What does a helical protein surface ask of a binder when greasy patches sit right beside acidic side chains and exposed backbone? Oily side chains need to cover the first, while polar groups must find partners among the second. That is the problem posed by this target, the addiction module antidote protein of the HigA family from Desulfobulbales. The binder is a nanobody, a single antibody domain that reaches its target mainly through three loops, CDR1, CDR2 and CDR3.

Target sequence: MGAMHNPPHPGEIIKEDVLEAEGISVTEASRQLGVSRVTLSRLLNGKSGISVDMALRLSQWLGTTPELWLRMQDSCDLWQAGKTKRPKVKPLQSRETTSSPS

Starting nanobody: QVQLQESGGGLVQPGGSLRLSCAASGRTFGSFMMSWFRQAPGKEREFVAVAFKHTGVIFYADSVQGRFTVSRDDAKNTVYLQMNSLKPEDTAVYYCAINGIGGGGRIDNYWGQGTQVTVSA

Predicted complex (target, then binder):
Amino acid sequence: MGAMHNPPHPGEIIKEDVLEAEGISVTEASRQLGVSRVTLSRLLNGKSGISVDMALRLSQWLGTTPELWLRMQDSCDLWQAGKTKRPKVKPLQSRETTSSPS
Amino acid sequence: QVQLQESGGGLVQPGGSLRLSCAASGRTFGSFMMSWFRQAPGKEREFVAVAFKHTGVIFYADSVQGRFTVSRDDAKNTVYLQMNSLKPEDTAVYYCAINGIGGGGRIDNYWGQGTQVTVSA
Repeated sequence: MGAMHNPPHPGEIIKEDVLEAEGISVTEASRQLGVSRVTLSRLLNGKSGISVDMALRLSQWLGTTPELWLRMQDSCDLWQAGKTKRPKVKPLQSRETTSSPS
Repeated sequence: QVQLQESGGGLVQPGGSLRLSCAASGRTFGSFMMSWFRQAPGKEREFVAVAFKHTGVIFYADSVQGRFTVSRDDAKNTVYLQMNSLKPEDTAVYYCAINGIGGGGRIDNYWGQGTQVTVSA
């Protein structure tokens, strides 16, 4: 397998780079973020995405913009969704009737 | 106390390149992420890029994706921003920021004083 081109879930980044690396428990992190442990645990384990509310809390907590977390989530979602085939969709066609050129 | 010093800014023509450095001193040892932001006159500060220490994830703003590259030298507590294919809209003061665990388990956010990048024909 080549280098990972699969962007990690944002929860994995928070779990590994913040909690595990710095020795912060899920209980303490949830207390500081003001969310339930269940809510945070689901995010850390990839069972939920980053909501707007969570992105705002994380931005205050970690000193980032909230857009960072939301865009990471979108990147992860697009990569995962891209692994599934979809029916082909044609580009939008204009419904405006063009006059025949004179 | 954490101190950040950006360097490497300057005047460059469109299409040129610059490499910015951000050296951290003090108790930034073990910081989990280092970021670049920029602020053009009359505009709000905007995110440019972030590098996470342990996962190694680097994430870029769409406006710089493919043109800018971040790297870290953790032994020197330094992050770099290689800026290629510079455009006039990249003109700004560039700031680095570091987030790390401070005393009592709280997360601290530290900012440098900035370095000016000017891209002008």

Residues are numbered sequentially along each chain. Every structure and every binding effect described here is computed; none has been measured.

In the starting model, binder F52, F59 and V57 in CDR2 cover target I13, L68 and M72, among others. Binder T55 hydrogen-bonds to target D17, helped by the backbones of K53 and H54. In CDR3, I107 lies against target W61 and L62, and N99 hydrogen-bonds to the backbone of L62. Each round tests one mutation or a small set on the running best, which changes only when a variant is predicted to bind better.

Round 1: V57N

Is V57N, in CDR2, harmful or helpful?

Prediction: Neither, apparently. The running best stays as it is. V57 touches target P8 and I13, and N57 still does. Elsewhere the K53 backbone loses its hydrogen bond to D17, while F32 and H54 pick up contacts with E22 and E16. Perhaps the asparagine is tolerated because it is close enough to valine in size to keep the same neighbors.

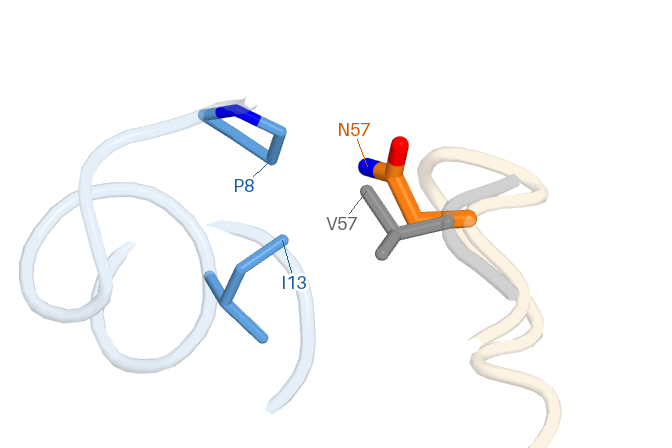
V57N with target P8 and I13, the old side chain in gray, the new one in orange and the target's residues in blue. Here and below, any dashes link polar atoms that lie close in one sampled model; the discussion ignores those that don't recur across predictions.

Round 2: N99L

Does the N99L variant, changed in CDR3, still hold onto the target as well as before?

Prediction: No, it holds on less well, so N99 stays. The N99 side chain hydrogen-bonds to the backbone of target L62. L99 rests against L62 instead, and binder F32 loses its own contact there. The likely reason is that leucine cannot replace the hydrogen bond, whatever grease it adds.

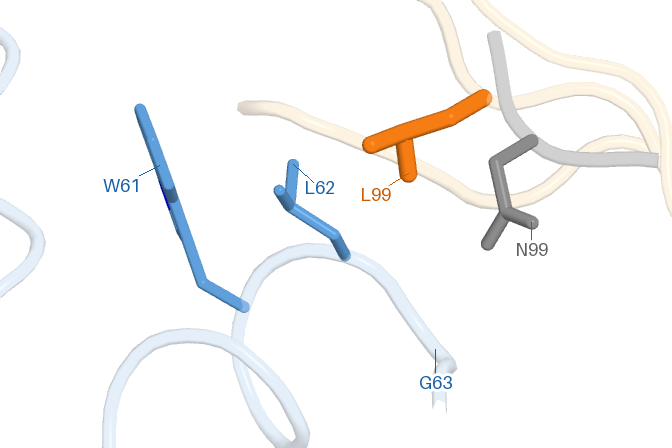
N99L with target W61, L62 and G63.

Round 3: F29S

Will F29S, in CDR1, let the binder engage the target more strongly?

Prediction: Yes, more strongly, and S29 joins the running best. Neither F29 nor S29 steadily touches the target, so the contacts explain this only in part. V50 and F59 lose contact with target L68, while N99 gains a hydrogen bond to the backbone of G63. That extra bond may contribute.

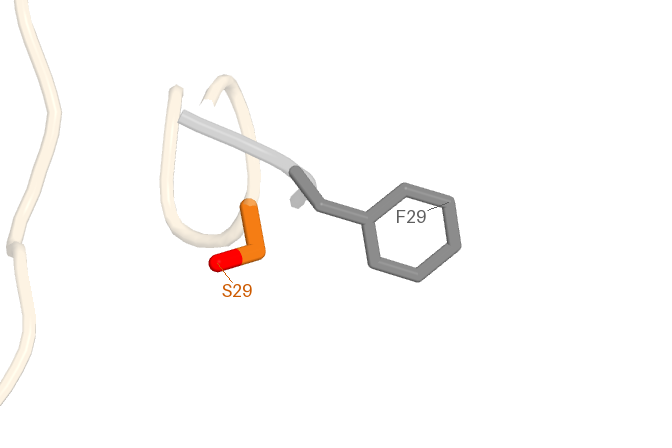
F29S, with no target residue close enough to be drawn.

Round 4: F32L, F52Y and F59L

Kindly let me know what you would expect F32L in CDR1, together with F52Y and F59L in CDR2, to do to the strength of binding, if anything.

Prediction: Probably weaken it, and by a lot. The running best is unchanged. Before, F32 meets target V18 and L62, F52 meets I13, D17, W69 and M72, and F59 meets R71, M72 and S75. Afterward the model gives no trustworthy placement of the binder, so the new contacts cannot be read. Altering three aromatic contact residues at once may cost too much, but nothing here says which change matters most.

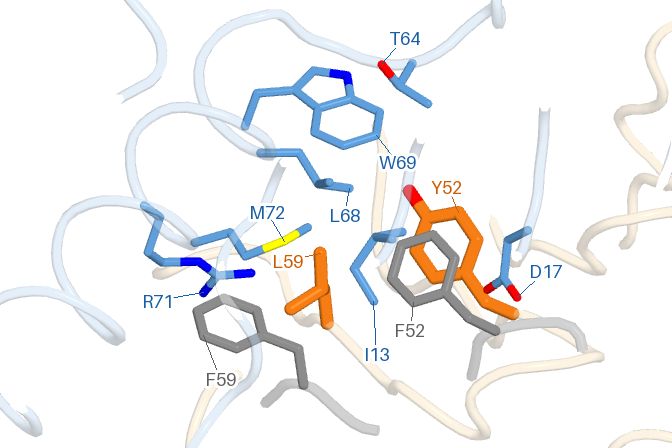
F52Y and F59L with target I13, D17, T64, L68, W69, R71 and M72.

Round 5: N109Q

I'm worried N109Q, in CDR3, might wreck binding. Should I be?

Prediction: No, it seems to leave binding alone. N109 stays in the running best. It only grazes target L62 and G63, and Q109 only grazes G63. Both side chains are polar and neither has much of a grip, which probably explains the small effect.

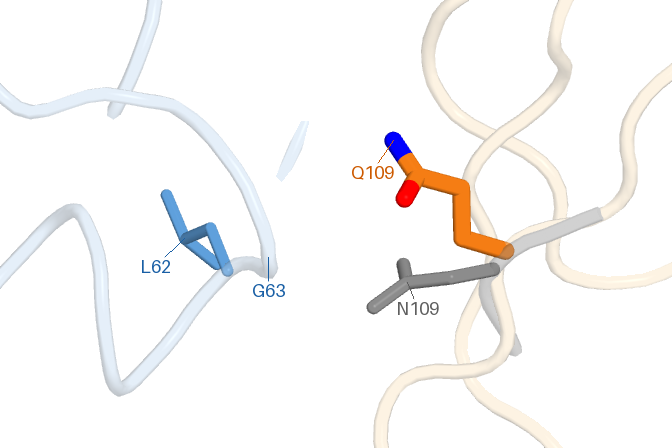
N109Q with target L62 and G63.

Round 6: F59I

Should F59I, in CDR2, go into the affinity-maturation round?

Prediction: No; it seems to undermine binding, so F59 is kept. F59 covers target R71, M72 and S75. I59 reaches L68 and M72 but gives up R71 and S75, and N99 loses its hydrogen bond to the backbone of G63. Isoleucine is smaller than phenylalanine and probably covers this patch less fully.

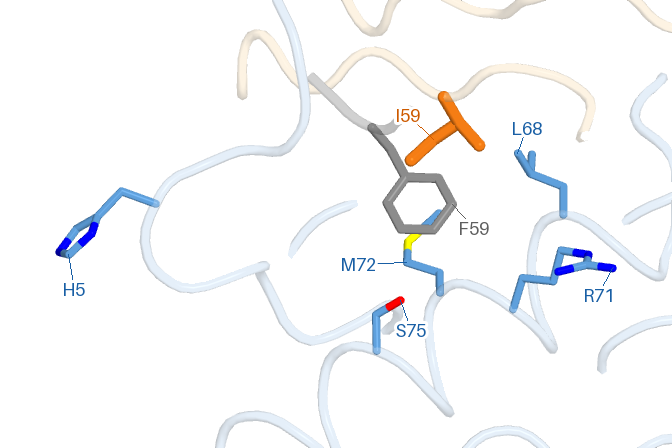
F59I with target H5, L68, R71, M72 and S75.

Round 7: V57F

Is V57F, back at the CDR2 position beside target P8 and I13, harmful or helpful?

Prediction: Neither, apparently, so V57 remains. F57 keeps P8 and I13 and adds target M4 and M72. T55 also reaches I13, and binder D62 forms a salt bridge with target R71. The contacts do not explain why these additions bring no predicted gain.

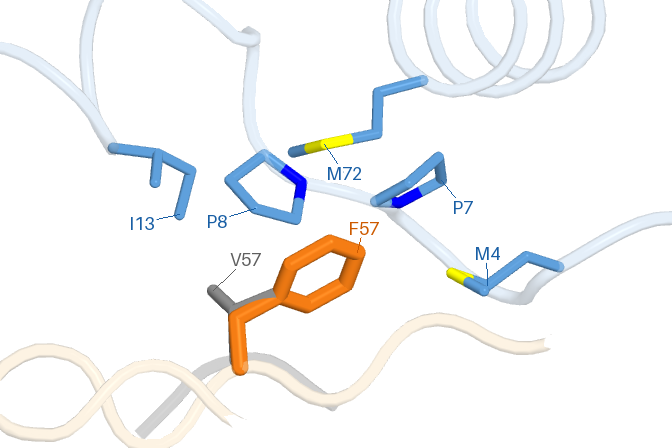
V57F with target M4, P7, P8, I13 and M72.

Round 8: G105L

Does the G105L variant, changed in CDR3, still hold onto the target as well as before?

Prediction: Yes, and even better. L105 enters the running best alongside S29. G105 has no steady contact with the target, whereas L105 rests against target I24. A plausible reason is that leucine supplies an oily side chain, which glycine lacks, to cover an oily neighbor.

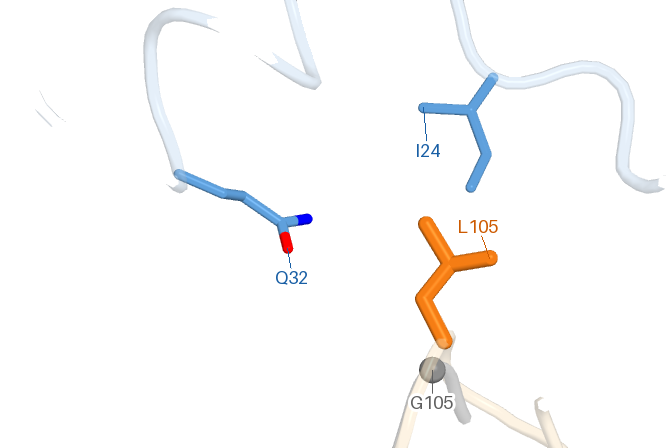
G105L with target I24 and Q32.

Round 9: N109Q

Now that L105 is in place, will N109Q let the binder engage the target more strongly?

Prediction: No, about as strongly, so N109 stays once more. In this version N109 has no steady contact, and Q109 merely grazes target G63. F59 gains contact with L68. As before, one weakly engaged polar side chain replaces another, which probably makes little difference.

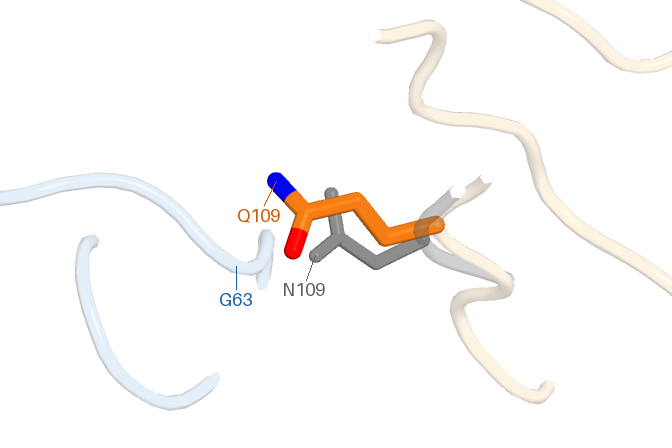
N109Q with target G63.

Round 10: F32Y, L105Q and I107W

Kindly let me know what you would expect F32Y in CDR1, with L105Q and I107W in CDR3, to do to the strength of binding, if anything.

Prediction: Probably weaken it, and the running best is unchanged. F32 touches target D17, V18 and L62, L105 touches I24, and I107 touches W61 and L62. Their replacements make no steady contact at all. That shared loss probably accounts for the result, though the round cannot divide the blame.

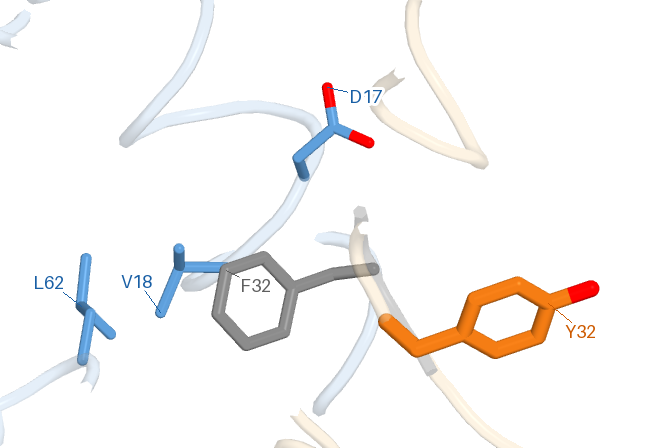
F32Y with target D17, V18 and L62.

Round 11: N99M

I'm worried N99M, in CDR3, might wreck binding. Should I be?

Prediction: Yes, binding is predicted to worsen, and severely. N99 is retained. Its side chain hydrogen-bonds to the backbone of target L62 and G63, while M99 only brushes past both. T55 gains contact with I13. Methionine is oily and cannot stand in for asparagine's hydrogen bonds, which is the likely cause.

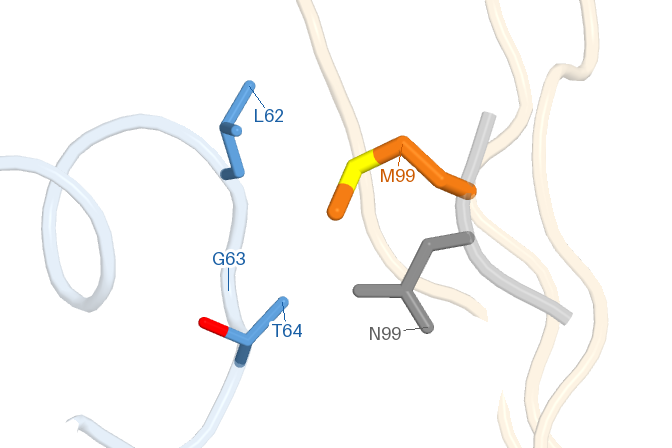
N99M with target L62, G63 and T64.

Round 12: I107H

Should I107H, in CDR3, go into the affinity-maturation round?

Prediction: No; it seems to undermine binding, so I107 stays. I107 sits against target W61 and L62, and H107 has no steady contact with either. Histidine is more polar than isoleucine and is probably less at home beside these greasy residues.

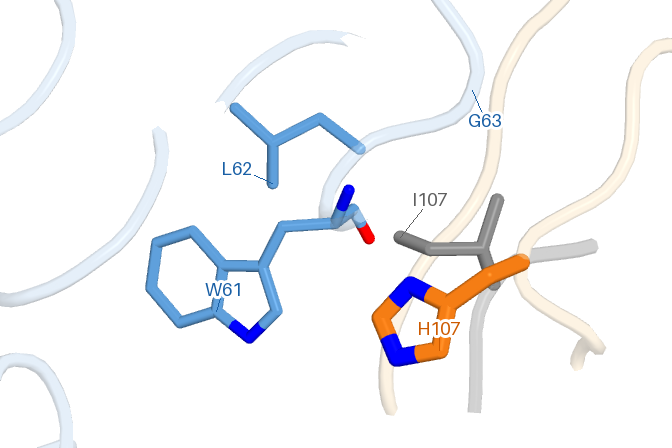
I107H with target W61, L62 and G63.

Round 13: V57L, F59H and L105G

Are V57L and F59H in CDR2, combined with L105G in CDR3, harmful or helpful?

Prediction: Harmful, apparently, and by a wide margin. None is carried forward. L57 keeps target P8 and I13 and adds M4 and M72. H59 holds only R71, where F59 also covers M72 and S75. G105 gives up I24 and just grazes Q32. The lost oily contacts at 59 and 105 may outweigh the gain at 57, but the changes are not separated.

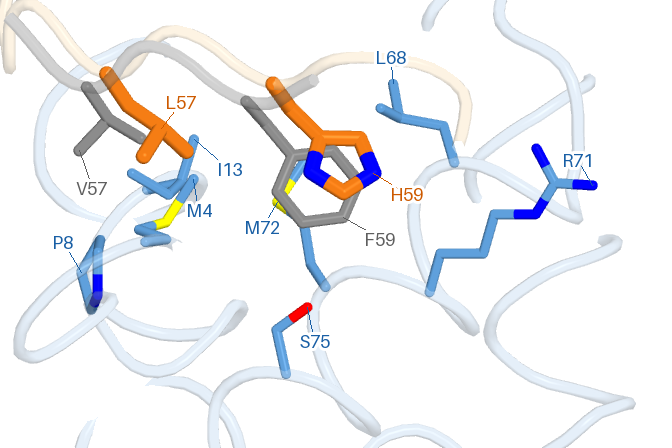
F59H and V57L with target M4, P8, I13, L68, R71, M72 and S75.

Round 14: G30F, F32Y and T55V

Does the variant with G30F and F32Y in CDR1 and T55V in CDR2 still hold onto the target as well as before?

Prediction: No, it holds on far less well, and the running best stands. F30 gains contact with target E22, but Y32 loses D17, V18 and L62. T55 has hydrogen bonds to D17 through both side chain and backbone; V55 has neither and touches P8 instead. The whole binder also shifts, and F52 loses D17 and W69. Valine cannot offer a side-chain hydrogen bond, which may be part of the cause, but three mutations share it.

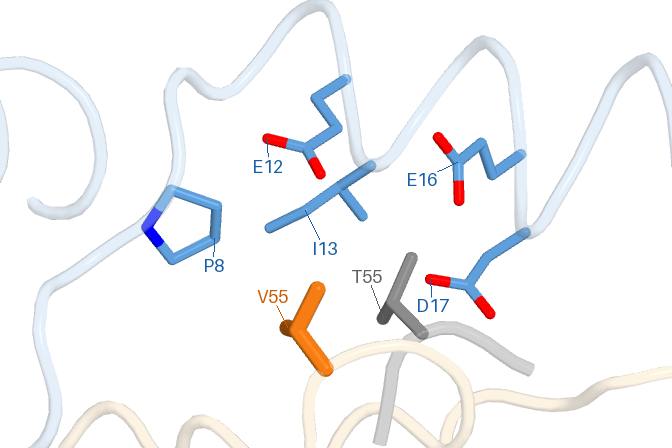
T55V with target P8, E12, I13, E16 and D17.

Round 15: G100I, G104D and I107V

Will G100I, G104D and I107V, all in CDR3, let the binder engage the target more strongly?

Prediction: Yes, more strongly, and all three join the running best. Neither I100 nor D104 steadily touches the target, just like the glycines they replace. V107 keeps target L62 but lets go of W61, and nearby I101 gains V18. These contacts do not clearly explain the improvement, and no single mutation can claim it.

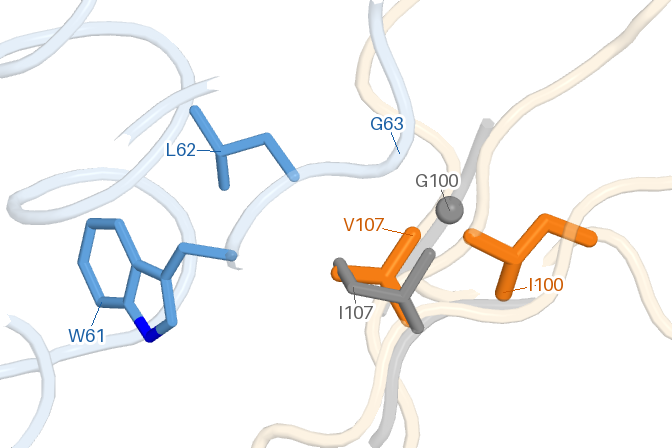
I107V and G100I with target W61, L62 and G63.

Round 16: N99R

Kindly let me know what you would expect N99R, in CDR3, to do to the strength of binding, if anything.

Prediction: Probably weaken it, and greatly, so N99 remains. N99 hydrogen-bonds to the backbone of both target L62 and G63. R99 keeps a bond to G63 and rests against it, but loses the one to L62. Arginine is much larger and charged, and is probably a poor fit where the compact asparagine serves both partners.

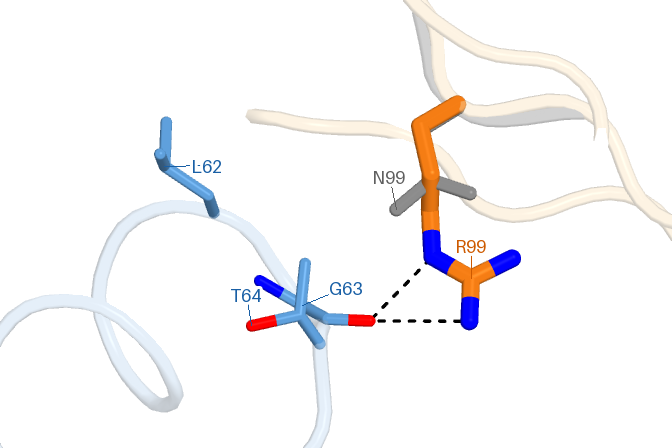
N99R with target L62, G63 and T64.

Round 17: S29E

I'm worried S29E, in CDR1, might wreck binding. Should I be?

Prediction: No, it seems to leave binding alone, and S29 stays. Neither serine nor glutamate has a steady contact with the target here. With nothing close by to attract or repel it, the new negative charge probably matters little.

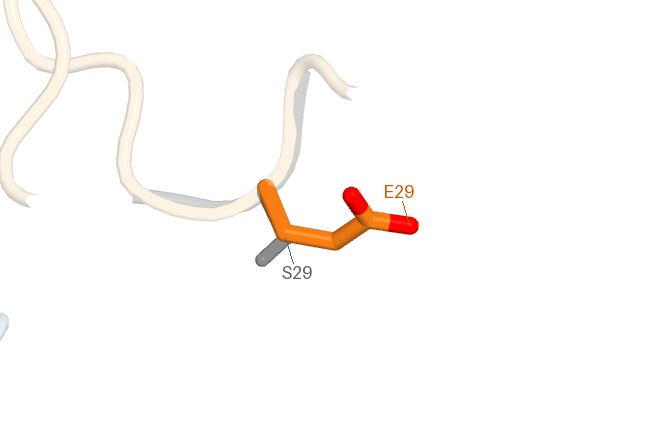
S29E, with no target residue close enough to be drawn.

Round 18: M33Y, T55I and I58P

Should M33Y in CDR1, with T55I and I58P in CDR2, go into the affinity-maturation round?

Prediction: No; together they seem to undermine binding badly, and the running best is unchanged. Before, M33 touches target T64, T55 hydrogen-bonds to D17 and also touches E16, and I58 only skims M4. Afterward the binder has no reliable predicted placement. Isoleucine cannot make the side-chain hydrogen bond of T55, a possible factor, but the mutations arrive together.

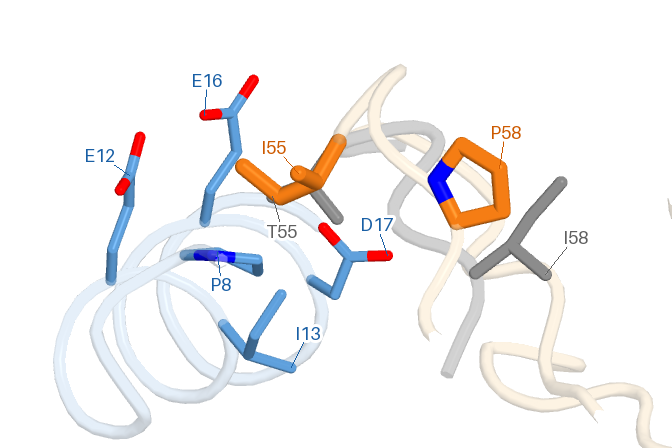
T55I and I58P with target P8, E12, I13, E16 and D17.

Round 19: I58T

Is I58T alone, in CDR2, harmful or helpful?

Prediction: Neither, apparently, so I58 stays. It only skims target M4, and T58 has no steady contact. F59 gains contact with S75. Since I58 contributes so little contact to begin with, its loss probably costs little.

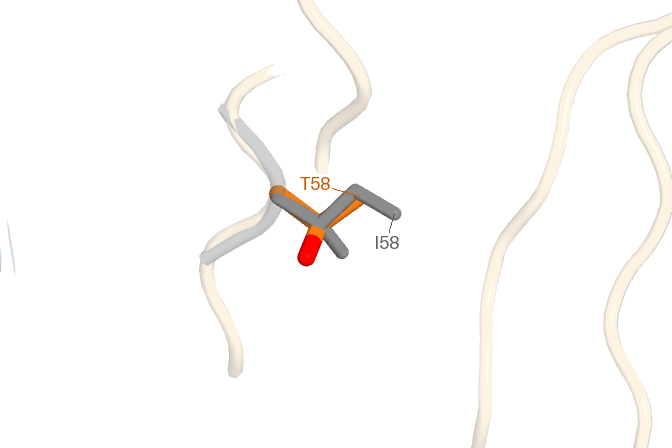
I58T, with no target residue close enough to be drawn.

The overall best is therefore the design from round 15, carrying F29S, G100I, G104D, G105L and I107V. It is predicted to bind far better than the starting nanobody.

Final nanobody: QVQLQESGGGLVQPGGSLRLSCAASGRTSGSFMMSWFRQAPGKEREFVAVAFKHTGVIFYADSVQGRFTVSRDDAKNTVYLQMNSLKPEDTAVYYCAINIIGGDLRVDNYWGQGTQVTVSA

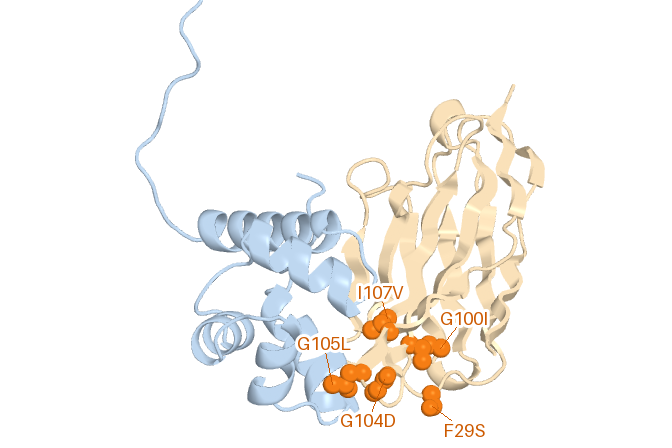
The whole final complex, with the target in pale blue, the binder in pale orange and the side chains that differ from the start as orange spheres.

What does this target want from a binder? At position 99, the predictions favor asparagine, whose side chain hydrogen-bonds to the backbone of target L62 and, in the final model, G63. Leucine, methionine and arginine all lose the L62 bond, and all are predicted to bind less well.

At 59, they favor phenylalanine against the patch around L68, R71 and M72. Isoleucine alone is worse, and leucine and histidine appear only in losing combinations. F32 and F52 also cover much of the surface in the final model, but their replacements are never tested alone, so the case for keeping them is weaker. The same caution applies to T55, which bonds to D17: valine and isoleucine fail there only in company.

In CDR3, leucine at 105 is favored over glycine, beside I24. At 107, a modest oily side chain near L62 looks suitable and histidine does not, though valine's own share of its round's gain is unknown.

Other positions are more forgiving. Position 57 accepts valine, asparagine or phenylalanine with little predicted change, 58 accepts threonine, and 109 accepts glutamine. At 29, serine is favored over phenylalanine, and glutamate does about as well as serine, although the contacts only partly say why. What to avoid, above all, is trading the hydrogen bonds of N99 for grease or bulk, or shrinking F59.